Target, the bacterial UPF0231 protein VP2494: MEFEFIRNTLMGEYYVKCSMGHEIVGRWLQEEIGKDPTMIAQVEALIDKAFSLPSQEHTLTGTEISLMIQGDEVLVQENALSHDYDVEMESEFDFYDAESTASCGIEDFVALIEQWKDFLNI

Starting binder, a nanobody (VHH): QVQLVESGGGLVQAGGSLRLSCAASGSIFSIYIMGWYRQAPGKQREVVATSAIDGTTDYADSVKGRFTISRDNDKNTVDLQMNNLKPEDTADYYCRALQKLPSGRYPIYWGQGTQVTVSS

A model of the two together, with the target as the first chain:
Amino acid sequence: MEFEFIRNTLMGEYYVKCSMGHEIVGRWLQEEIGKDPTMIAQVEALIDKAFSLPSQEHTLTGTEISLMIQGDEVLVQENALSHDYDVEMESEFDFYDAESTASCGIEDFVALIEQWKDFLNI
Amino acid sequence: QVQLVESGGGLVQAGGSLRLSCAASGSIFSIYIMGWYRQAPGKQREVVATSAIDGTTDYADSVKGRFTISRDNDKNTVDLQMNNLKPEDTADYYCRALQKLPSGRYPIYWGQGTQVTVSS
Repeated sequence: MEFEFIRNTLMGEYYVKCSMGHEIVGRWLQEEIGKDPTMIAQVEALIDKAFSLPSQEHTLTGTEISLMIQGDEVLVQENALSHDYDVEMESEFDFYDAESTASCGIEDFVALIEQWKDFLNI
Repeated sequence: QVQLVESGGGLVQAGGSLRLSCAASGSIFSIYIMGWYRQAPGKQREVVATSAIDGTTDYADSVKGRFTISRDNDKNTVDLQMNNLKPEDTADYYCRALQKLPSGRYPIYWGQGTQVTVSS
């Protein structure tokens, strides 16, 4: 997973861009976490729990995008995928959409959060 | 920089026991979490057991009741006592150390691994 942080100093805005296949991770970081120190602290507390109890699933539910960590795997997923209907689907319409879900290793995820904090000077 | 040295791997019959040991050196900061991971050929690496500096332990469901992790905070060592071994436990076993730095960063270090083979 690769990422880039872009600051618009005239507008006081910033953008997070993640590599192909991980676009939702960048969207989650920008839209659910941003520069809010309370949200960043919650992410850090979740990472700490995930390291301490890696056999368990740890979840941070966002407004539209949620974060889940278990073992060394991090999953970022849109909440709309939690509307479960038992529907038999034709195979040609069943495909993975990286705009709605993505996974990465916990080491890559920790690096993302560390570099986000560096970018924000915190 | 933390360096990790594992020992204690080898060949053992099913139902037998092994004790793995890992020693950490080279750090002036406390090691927050030490643990054991394993990787079987063609499979993803998985957590086996972890021990935090405060005594918190965690185990994969597949090893609960058979494996015991123990840690010596003064020596920065972590041991894994593996009892009632099964062929499914055959893997390379890796020590992992995680620091928690004052900056809030979590540096992660891996050992070279030690092979455990459980014959049926």

The site centred on target Phe51, which lay in a helix with Asp48 and Ser52, just ahead of a loop formed by Leu53, Pro54 and Ser55. Much of the remaining site was acidic, with Asp72 in another loop and Glu107, Glu114 and Asp118 on a helical stretch that also carried Val110. Every structure and binding outcome described here was predicted by computation rather than measured.

In the starting complex, binder Ile33, Arg96, Leu98, Tyr106 and Ile108 gathered around target Phe51, while binder Val47, Thr50 and Asp58 lay against target Pro54. The binder's third complementarity-determining region (CDR3) supplied salt bridges through Arg96, Lys100 and Arg105. Residues are numbered sequentially along each chain, without an antibody numbering scheme. Each design introduced replacements into the parent, meaning the best binder up to that point.

## Design 1: D58Y and R105W

In terms of predicted binding, D58Y with R105W made the binder far inferior to the parent. Binder Asp58, in CDR2, had hydrogen-bonded to the backbone and side chain of target Ser55, and binder Arg105 had paired with target Glu114 and Asp118. Bulky, neutral aromatics probably could not reproduce these polar contacts, although no reliable pose emerged to show it.

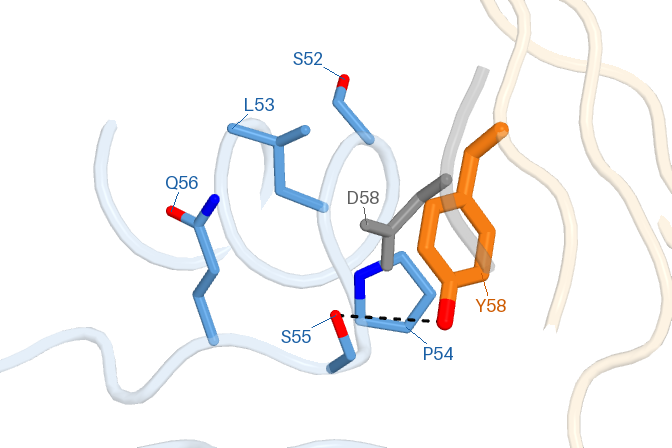
D58Y beside target Ser52 to Gln56, with the old side chain in gray, the new one in orange and target residues in blue. Only one of the repeated predictions is pictured each time, with dashes for its possible hydrogen bonds; the text goes by what most predictions agree on, which may be fewer bonds.

## Design 2: Y32V and I33L

Grafting Y32V and I33L onto the parent greatly loosened its modelled grip on the target. In the binder's CDR1, Tyr32 had hydrogen-bonded to target Asp48, and Ile33 had rested against target Phe51 and Ser52. Valine lacks the hydroxyl and leucine branches differently from isoleucine, but the variant could not be placed with confidence, and the two effects were not separable.

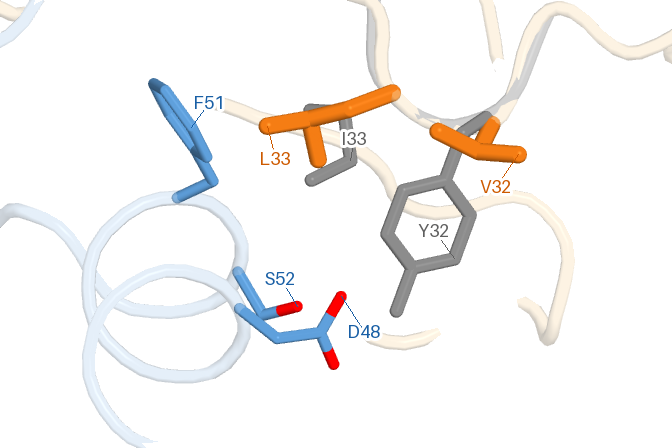
Y32V and I33L laid onto the parent's pose, with target Asp48, Phe51 and Ser52.

## Design 3: T50F and K100N

As a variant of the parent, T50F with K100N was predicted to be a much weaker binder. Its position on the target was uncertain. Phenylalanine may have been too large where binder Thr50, in CDR2, had met target Pro54, and neutral asparagine could not keep the salt bridge from binder Lys100 to target Asp48.

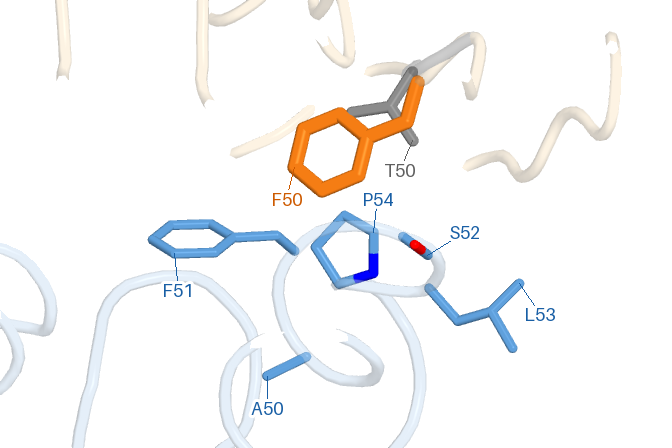
T50F superimposed on the parent's pose, with target Ala50 to Pro54.

## Design 4: D58Y and P102S

The pairing of D58Y and P102S was of interest because it severely impaired computed binding. No dependable complex was obtained. Binder Pro102, in CDR3, had made no lasting target contact, so the loss of aspartate beside target Ser55 was the more direct explanation, though removing a proline could also have loosened CDR3.

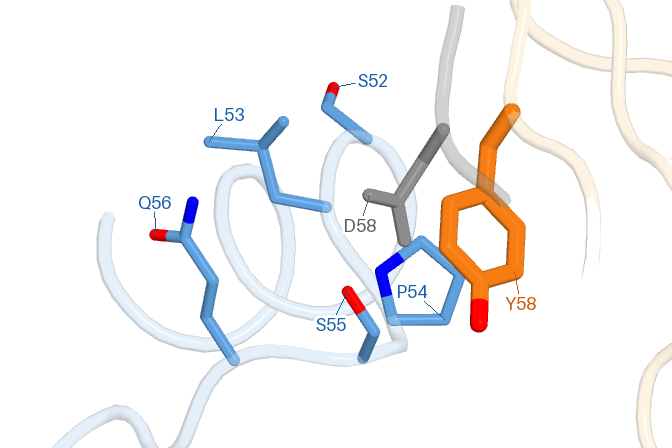
D58Y beside target Ser52 to Gln56.

## Design 5: A52F and I108V

For the variant with A52F and I108V, binding was expected to be far weaker than the parent's. Binder Ile108, in CDR3, had lain against target Phe51 and Glu107, and valine offered less surface for that packing. Binder Ala52, in CDR2, had no stable target contact, but a ring there may have crowded its surroundings. The model was too uncertain to distinguish these possibilities.

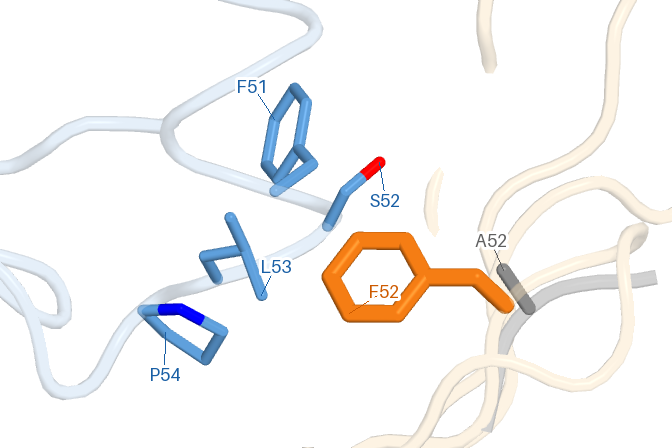
A52F laid onto the parent's pose, with target Phe51 to Pro54.

## Design 6: D58F and I108Y

With D58F and I108Y, predicted affinity fell sharply below the parent's, and the binding geometry was unresolved. A phenylalanine side chain could not form the hydrogen bonds that binder Asp58 had made with target Ser55. That loss might have sufficed, so the design said little about binder Tyr108 as a partner for target Phe51.

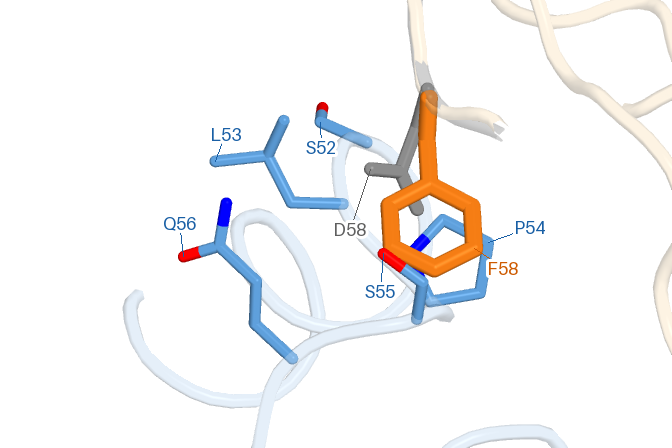
D58F overlaid on the parent's pose, with target Ser52 to Gln56.

## Design 7: R96F and L98S

As a binder, the design with R96F and L98S was computed to be far inferior to the parent. Both original CDR3 side chains had touched target Phe51, and binder Arg96 had also formed a salt bridge with target Asp72. Losing a charge pair together with a hydrophobic contact plausibly explained why no convincing pose was found.

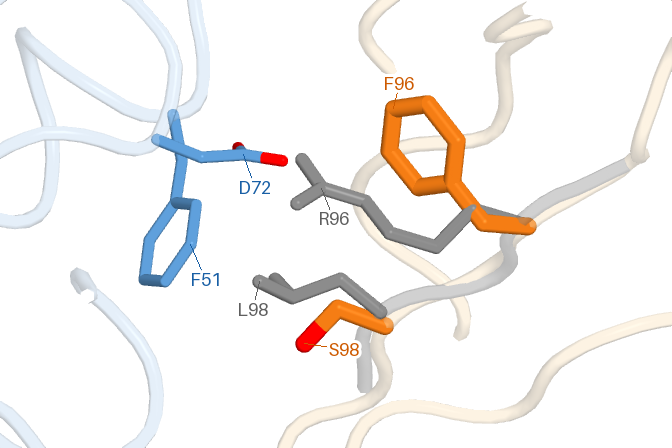
R96F and L98S laid onto the parent's pose, with target Phe51 and Asp72.

## Design 8: G104I and Y106D

Introducing G104I and Y106D into CDR3 greatly weakened the parent's predicted hold and left its placement in doubt. Binder Tyr106 had packed against target Phe51 and hydrogen-bonded to target Asp48, whereas aspartate brought a probably unwelcome negative charge to this acidic surface. Binder Gly104 had only grazed target Glu44, but isoleucine may have restricted the loop's backbone.

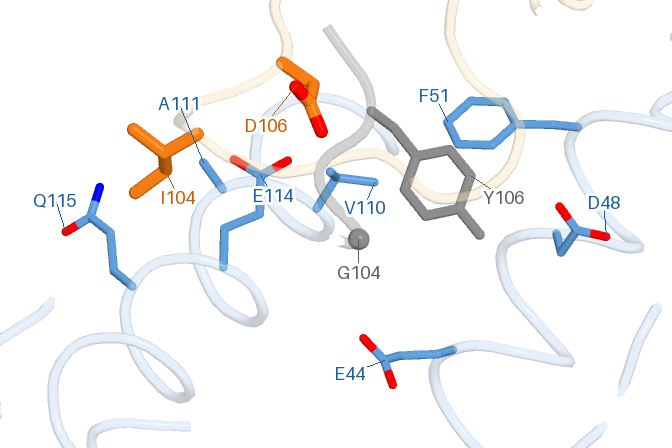
G104I and Y106D on the parent's pose, with target residues including Glu44, Asp48, Phe51 and Glu114.

## Design 9: D58N and Y106Q

The variant carrying D58N and Y106Q was a much weaker binder than the parent in the prediction, and its pose shifted. Binder Asn58 kept the hydrogen bonds to target Ser55, though it no longer packed against that residue. Binder Gln106 retained the backbone hydrogen bond to target Glu114 but lost target Phe51 and Asp48, and binder Tyr32 also lost its hydrogen bond to Asp48. These changes pointed toward the missing tyrosine without excluding a cost from asparagine.

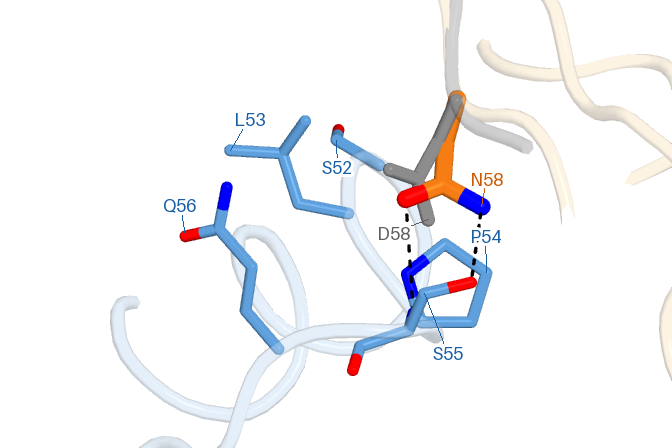
D58N beside target Ser52 to Gln56.

## Design 10: R96T and S103G

R96T with S103G merited attention because it strongly impaired modelled binding, giving no trustworthy pose. Threonine is short and neutral, and could not replace the salt bridge from binder Arg96 to target Asp72, a loss shared with design 7. Binder Ser103, in CDR3, had merely brushed target Lys117, although glycine may have added costly flexibility.

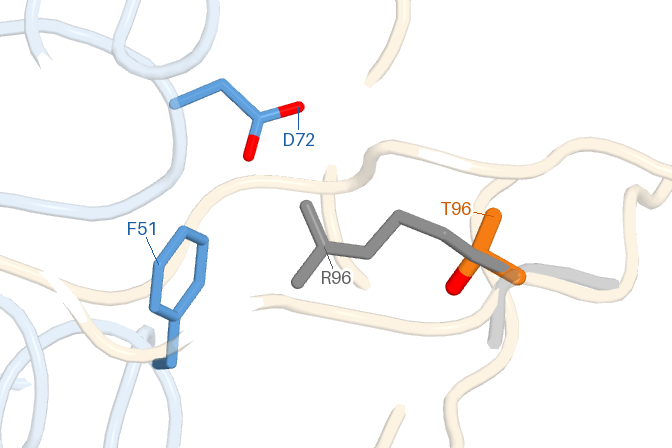
R96T superimposed on the parent's pose, with target Phe51 and Asp72.

## Design 11: D58L and K100L

For D58L with K100L, the expected binding was much weaker than the parent's. The complex was poorly defined, but leucine could supply neither the hydrogen bonds to target Ser55 nor the salt bridge to target Asp48. Hydrophobic bulk was apparently a poor substitute at one or both of these polar sites.

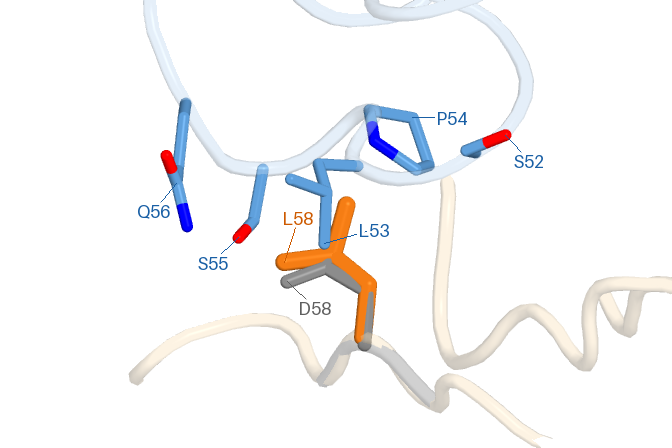
D58L laid onto the parent's pose, with target Ser52 to Gln56.

## Design 12: T50F and R105S

After T50F and R105S, computed affinity dropped steeply, and the binder's orientation was uncertain. Serine gave up the salt bridges from binder Arg105 to target Glu114 and Asp118. T50F had now fared badly with two different partners, which was consistent with crowding near target Pro54 but did not prove it.

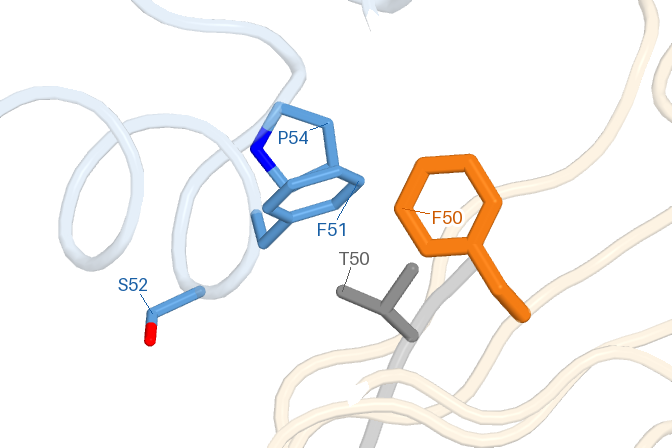
T50F with target Phe51, Ser52 and Pro54.

## Design 13: D58L and R105N

In terms of modelled binding, D58L and R105N left the design far inferior to the parent, without a credible pose. As in design 1, the side chains serving target Ser55, Glu114 and Asp118 were removed together. The same result with smaller replacements suggested that lost interactions mattered, beyond any aromatic bulk.

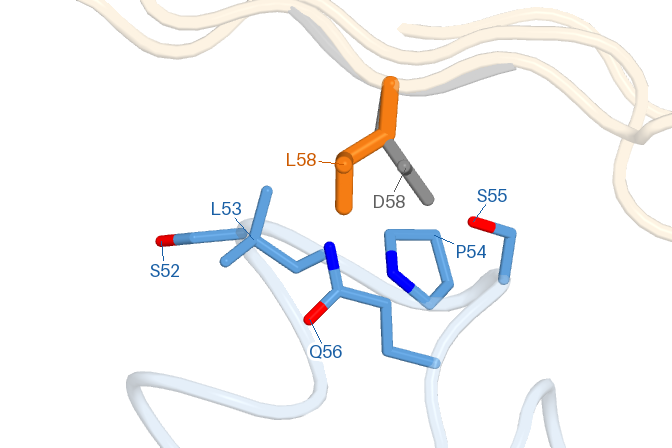
D58L overlaid on the parent's pose, with target Ser52 to Gln56.

## Design 14: Y32K and K100H

Grafting Y32K and K100H onto the parent left its predicted grip about the same. Binder His100 scarcely reached target Asp48, but binder Lys32 formed a salt bridge with it in place of the tyrosine's hydrogen bond. The relocated charge may have offset other losses: binder Tyr106 gave up its hydrogen bond to target Asp48 and its packing against target Phe51, and binder Tyr59 lost its backbone hydrogen bond to target Ser55. The replacements were not kept.

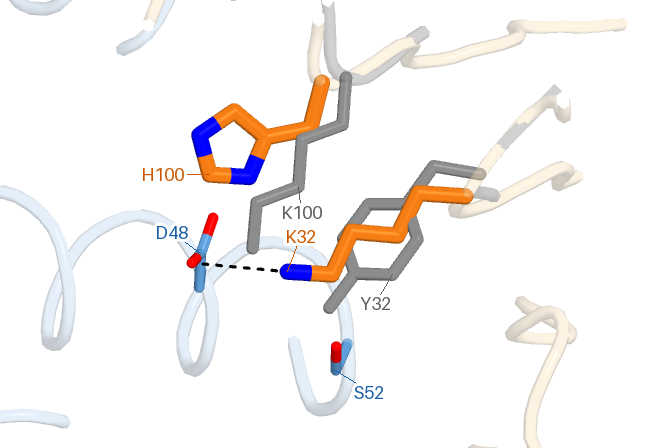
Y32K and K100H with target Asp48 and Ser52.

## Design 15: K100Y and R105F

As a variant of the parent, which was still the starting binder, K100Y with R105F was predicted to bind more weakly. Binder Tyr100 made no lasting target contact, and binder Phe105 lay against target Glu114 without the arginine's salt bridges. Binder Tyr32 also parted from target Asp48, and binder Tyr106 from target Phe51. Unlike in design 14, no new positive charge compensated, which probably mattered on so acidic a surface.

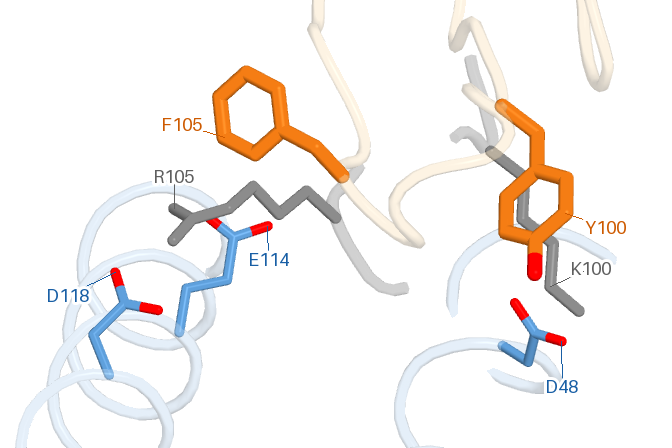
K100Y and R105F with target Asp48, Glu114 and Asp118.

## Design 16: T56R and P107K

T56R with P107K was of interest because it improved computed binding. In CDR2, binder Thr56 had only skimmed target Ser52 and Leu53, whereas the longer arginine hydrogen-bonded to Ser52. Binder Thr50 also gained a hydrogen bond to that serine's backbone. Binder position 107, in CDR3, made no steady target contact before or after, although both added positive charges may have complemented the acidic site. The two replacements were carried forward in the new parent.

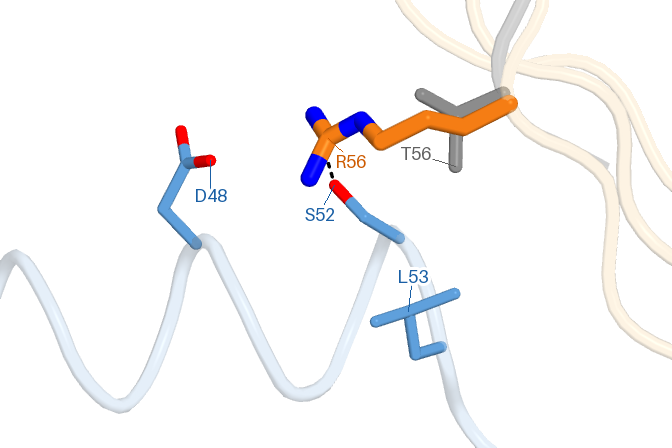
T56R with target Asp48, Ser52 and Leu53.

## Design 17: Y32F and L98V

For the variant with Y32F and L98V, binding was expected to be on par with the new parent's. Without the hydroxyl, binder Phe32 no longer engaged target Asp48, while the smaller binder Val98 still reached target Phe51. Binder Arg56 lost its hydrogen bond to target Ser52. In possible compensation, binder Lys100 gained packing against target Asp48, and binder Arg105 re-formed the starting complex's salt bridge with target Glu114. The parent was retained.

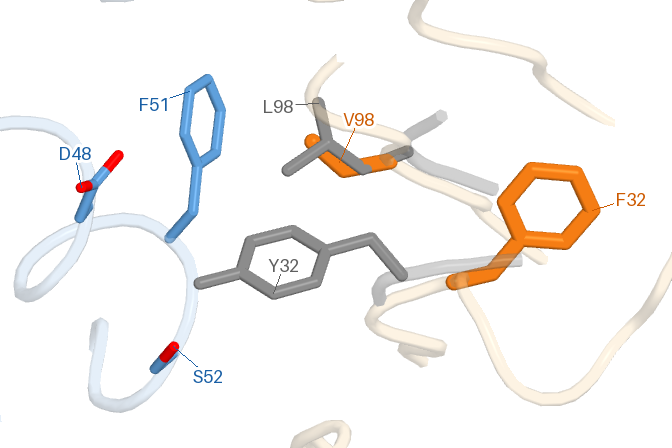
Y32F and L98V with target Asp48, Phe51 and Ser52.

## Design 18: Q99L and I108F

With Q99L and I108F, both in CDR3, predicted affinity increased over the parent's. Binder Phe108 kept the isoleucine's contacts with target Phe51 and Glu107 and extended to target Val110, and the salt bridge from binder Arg105 to target Glu114 was again recovered. Binder Ile33 and Thr50 lost their contacts with target Ser52, and binder Arg96 no longer leaned on target Phe51. Broader packing by the ring was a plausible cause of the gain, but an indirect contribution from Q99L remained possible, even though neither residue at that position steadily touched the target. Both replacements were kept.

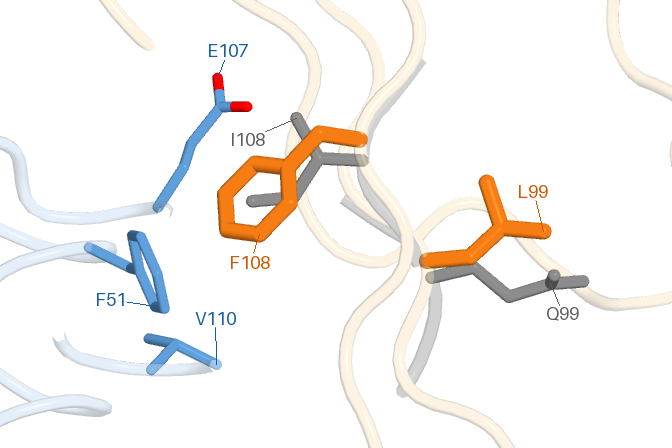
Q99L and I108F with target Phe51, Glu107 and Val110.

## What the predictions favored

Design 18 was the best overall, combining T56R, Q99L, P107K and I108F. It was predicted to bind far better than the starting binder, through a confidently modelled interface.

Final binder: QVQLVESGGGLVQAGGSLRLSCAASGSIFSIYIMGWYRQAPGKQREVVATSAIDGRTDYADSVKGRFTISRDNDKNTVDLQMNNLKPEDTADYYCRALLKLPSGRYKFYWGQGTQVTVSS

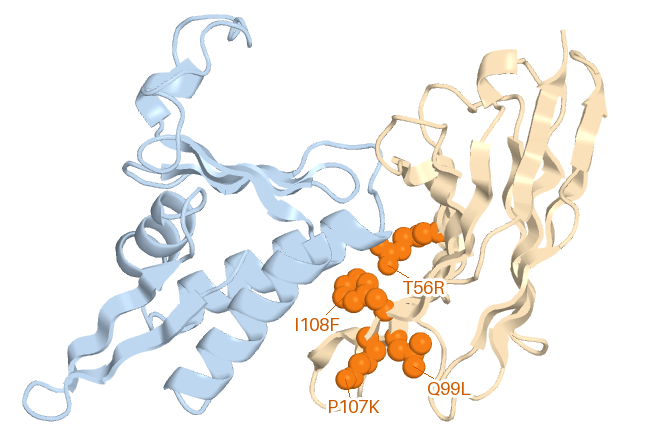
The whole final complex, with the target in pale blue, the binder in pale orange and the side chains that differ from the start as orange spheres.

Because replacements always came in pairs, preferences at single positions remained inferences. Around target Phe51, the predictions favored hydrophobic and aromatic side chains, supplied by binder Ile33, Leu98, Tyr106 and Phe108, with valine tolerated at position 98 alongside Y32F. At the target's Leu53 to Ser55 loop they favored compact residues, namely binder Val47, Thr50 and the hydrogen-bonding Asp58, with the long, polar Arg56 reaching nearby target Ser52.

The acidic residues were best met by positive charges and hydrogen-bond donors. Binder Arg96 served target Asp72, binder Lys100 and Tyr32 served target Asp48, binder Arg105 served target Glu114 and Asp118, and framework Trp110 served target Glu107. The contact with target Asp48 was adaptable, since its lysine partner could come from binder position 32 or 100. The predictions argued against aromatic or leucine side chains at binder position 58, phenylalanine at 50 or 52, exchanging the ring at 106 for a smaller polar group, and removing a salt-bridging positive charge without supplying another.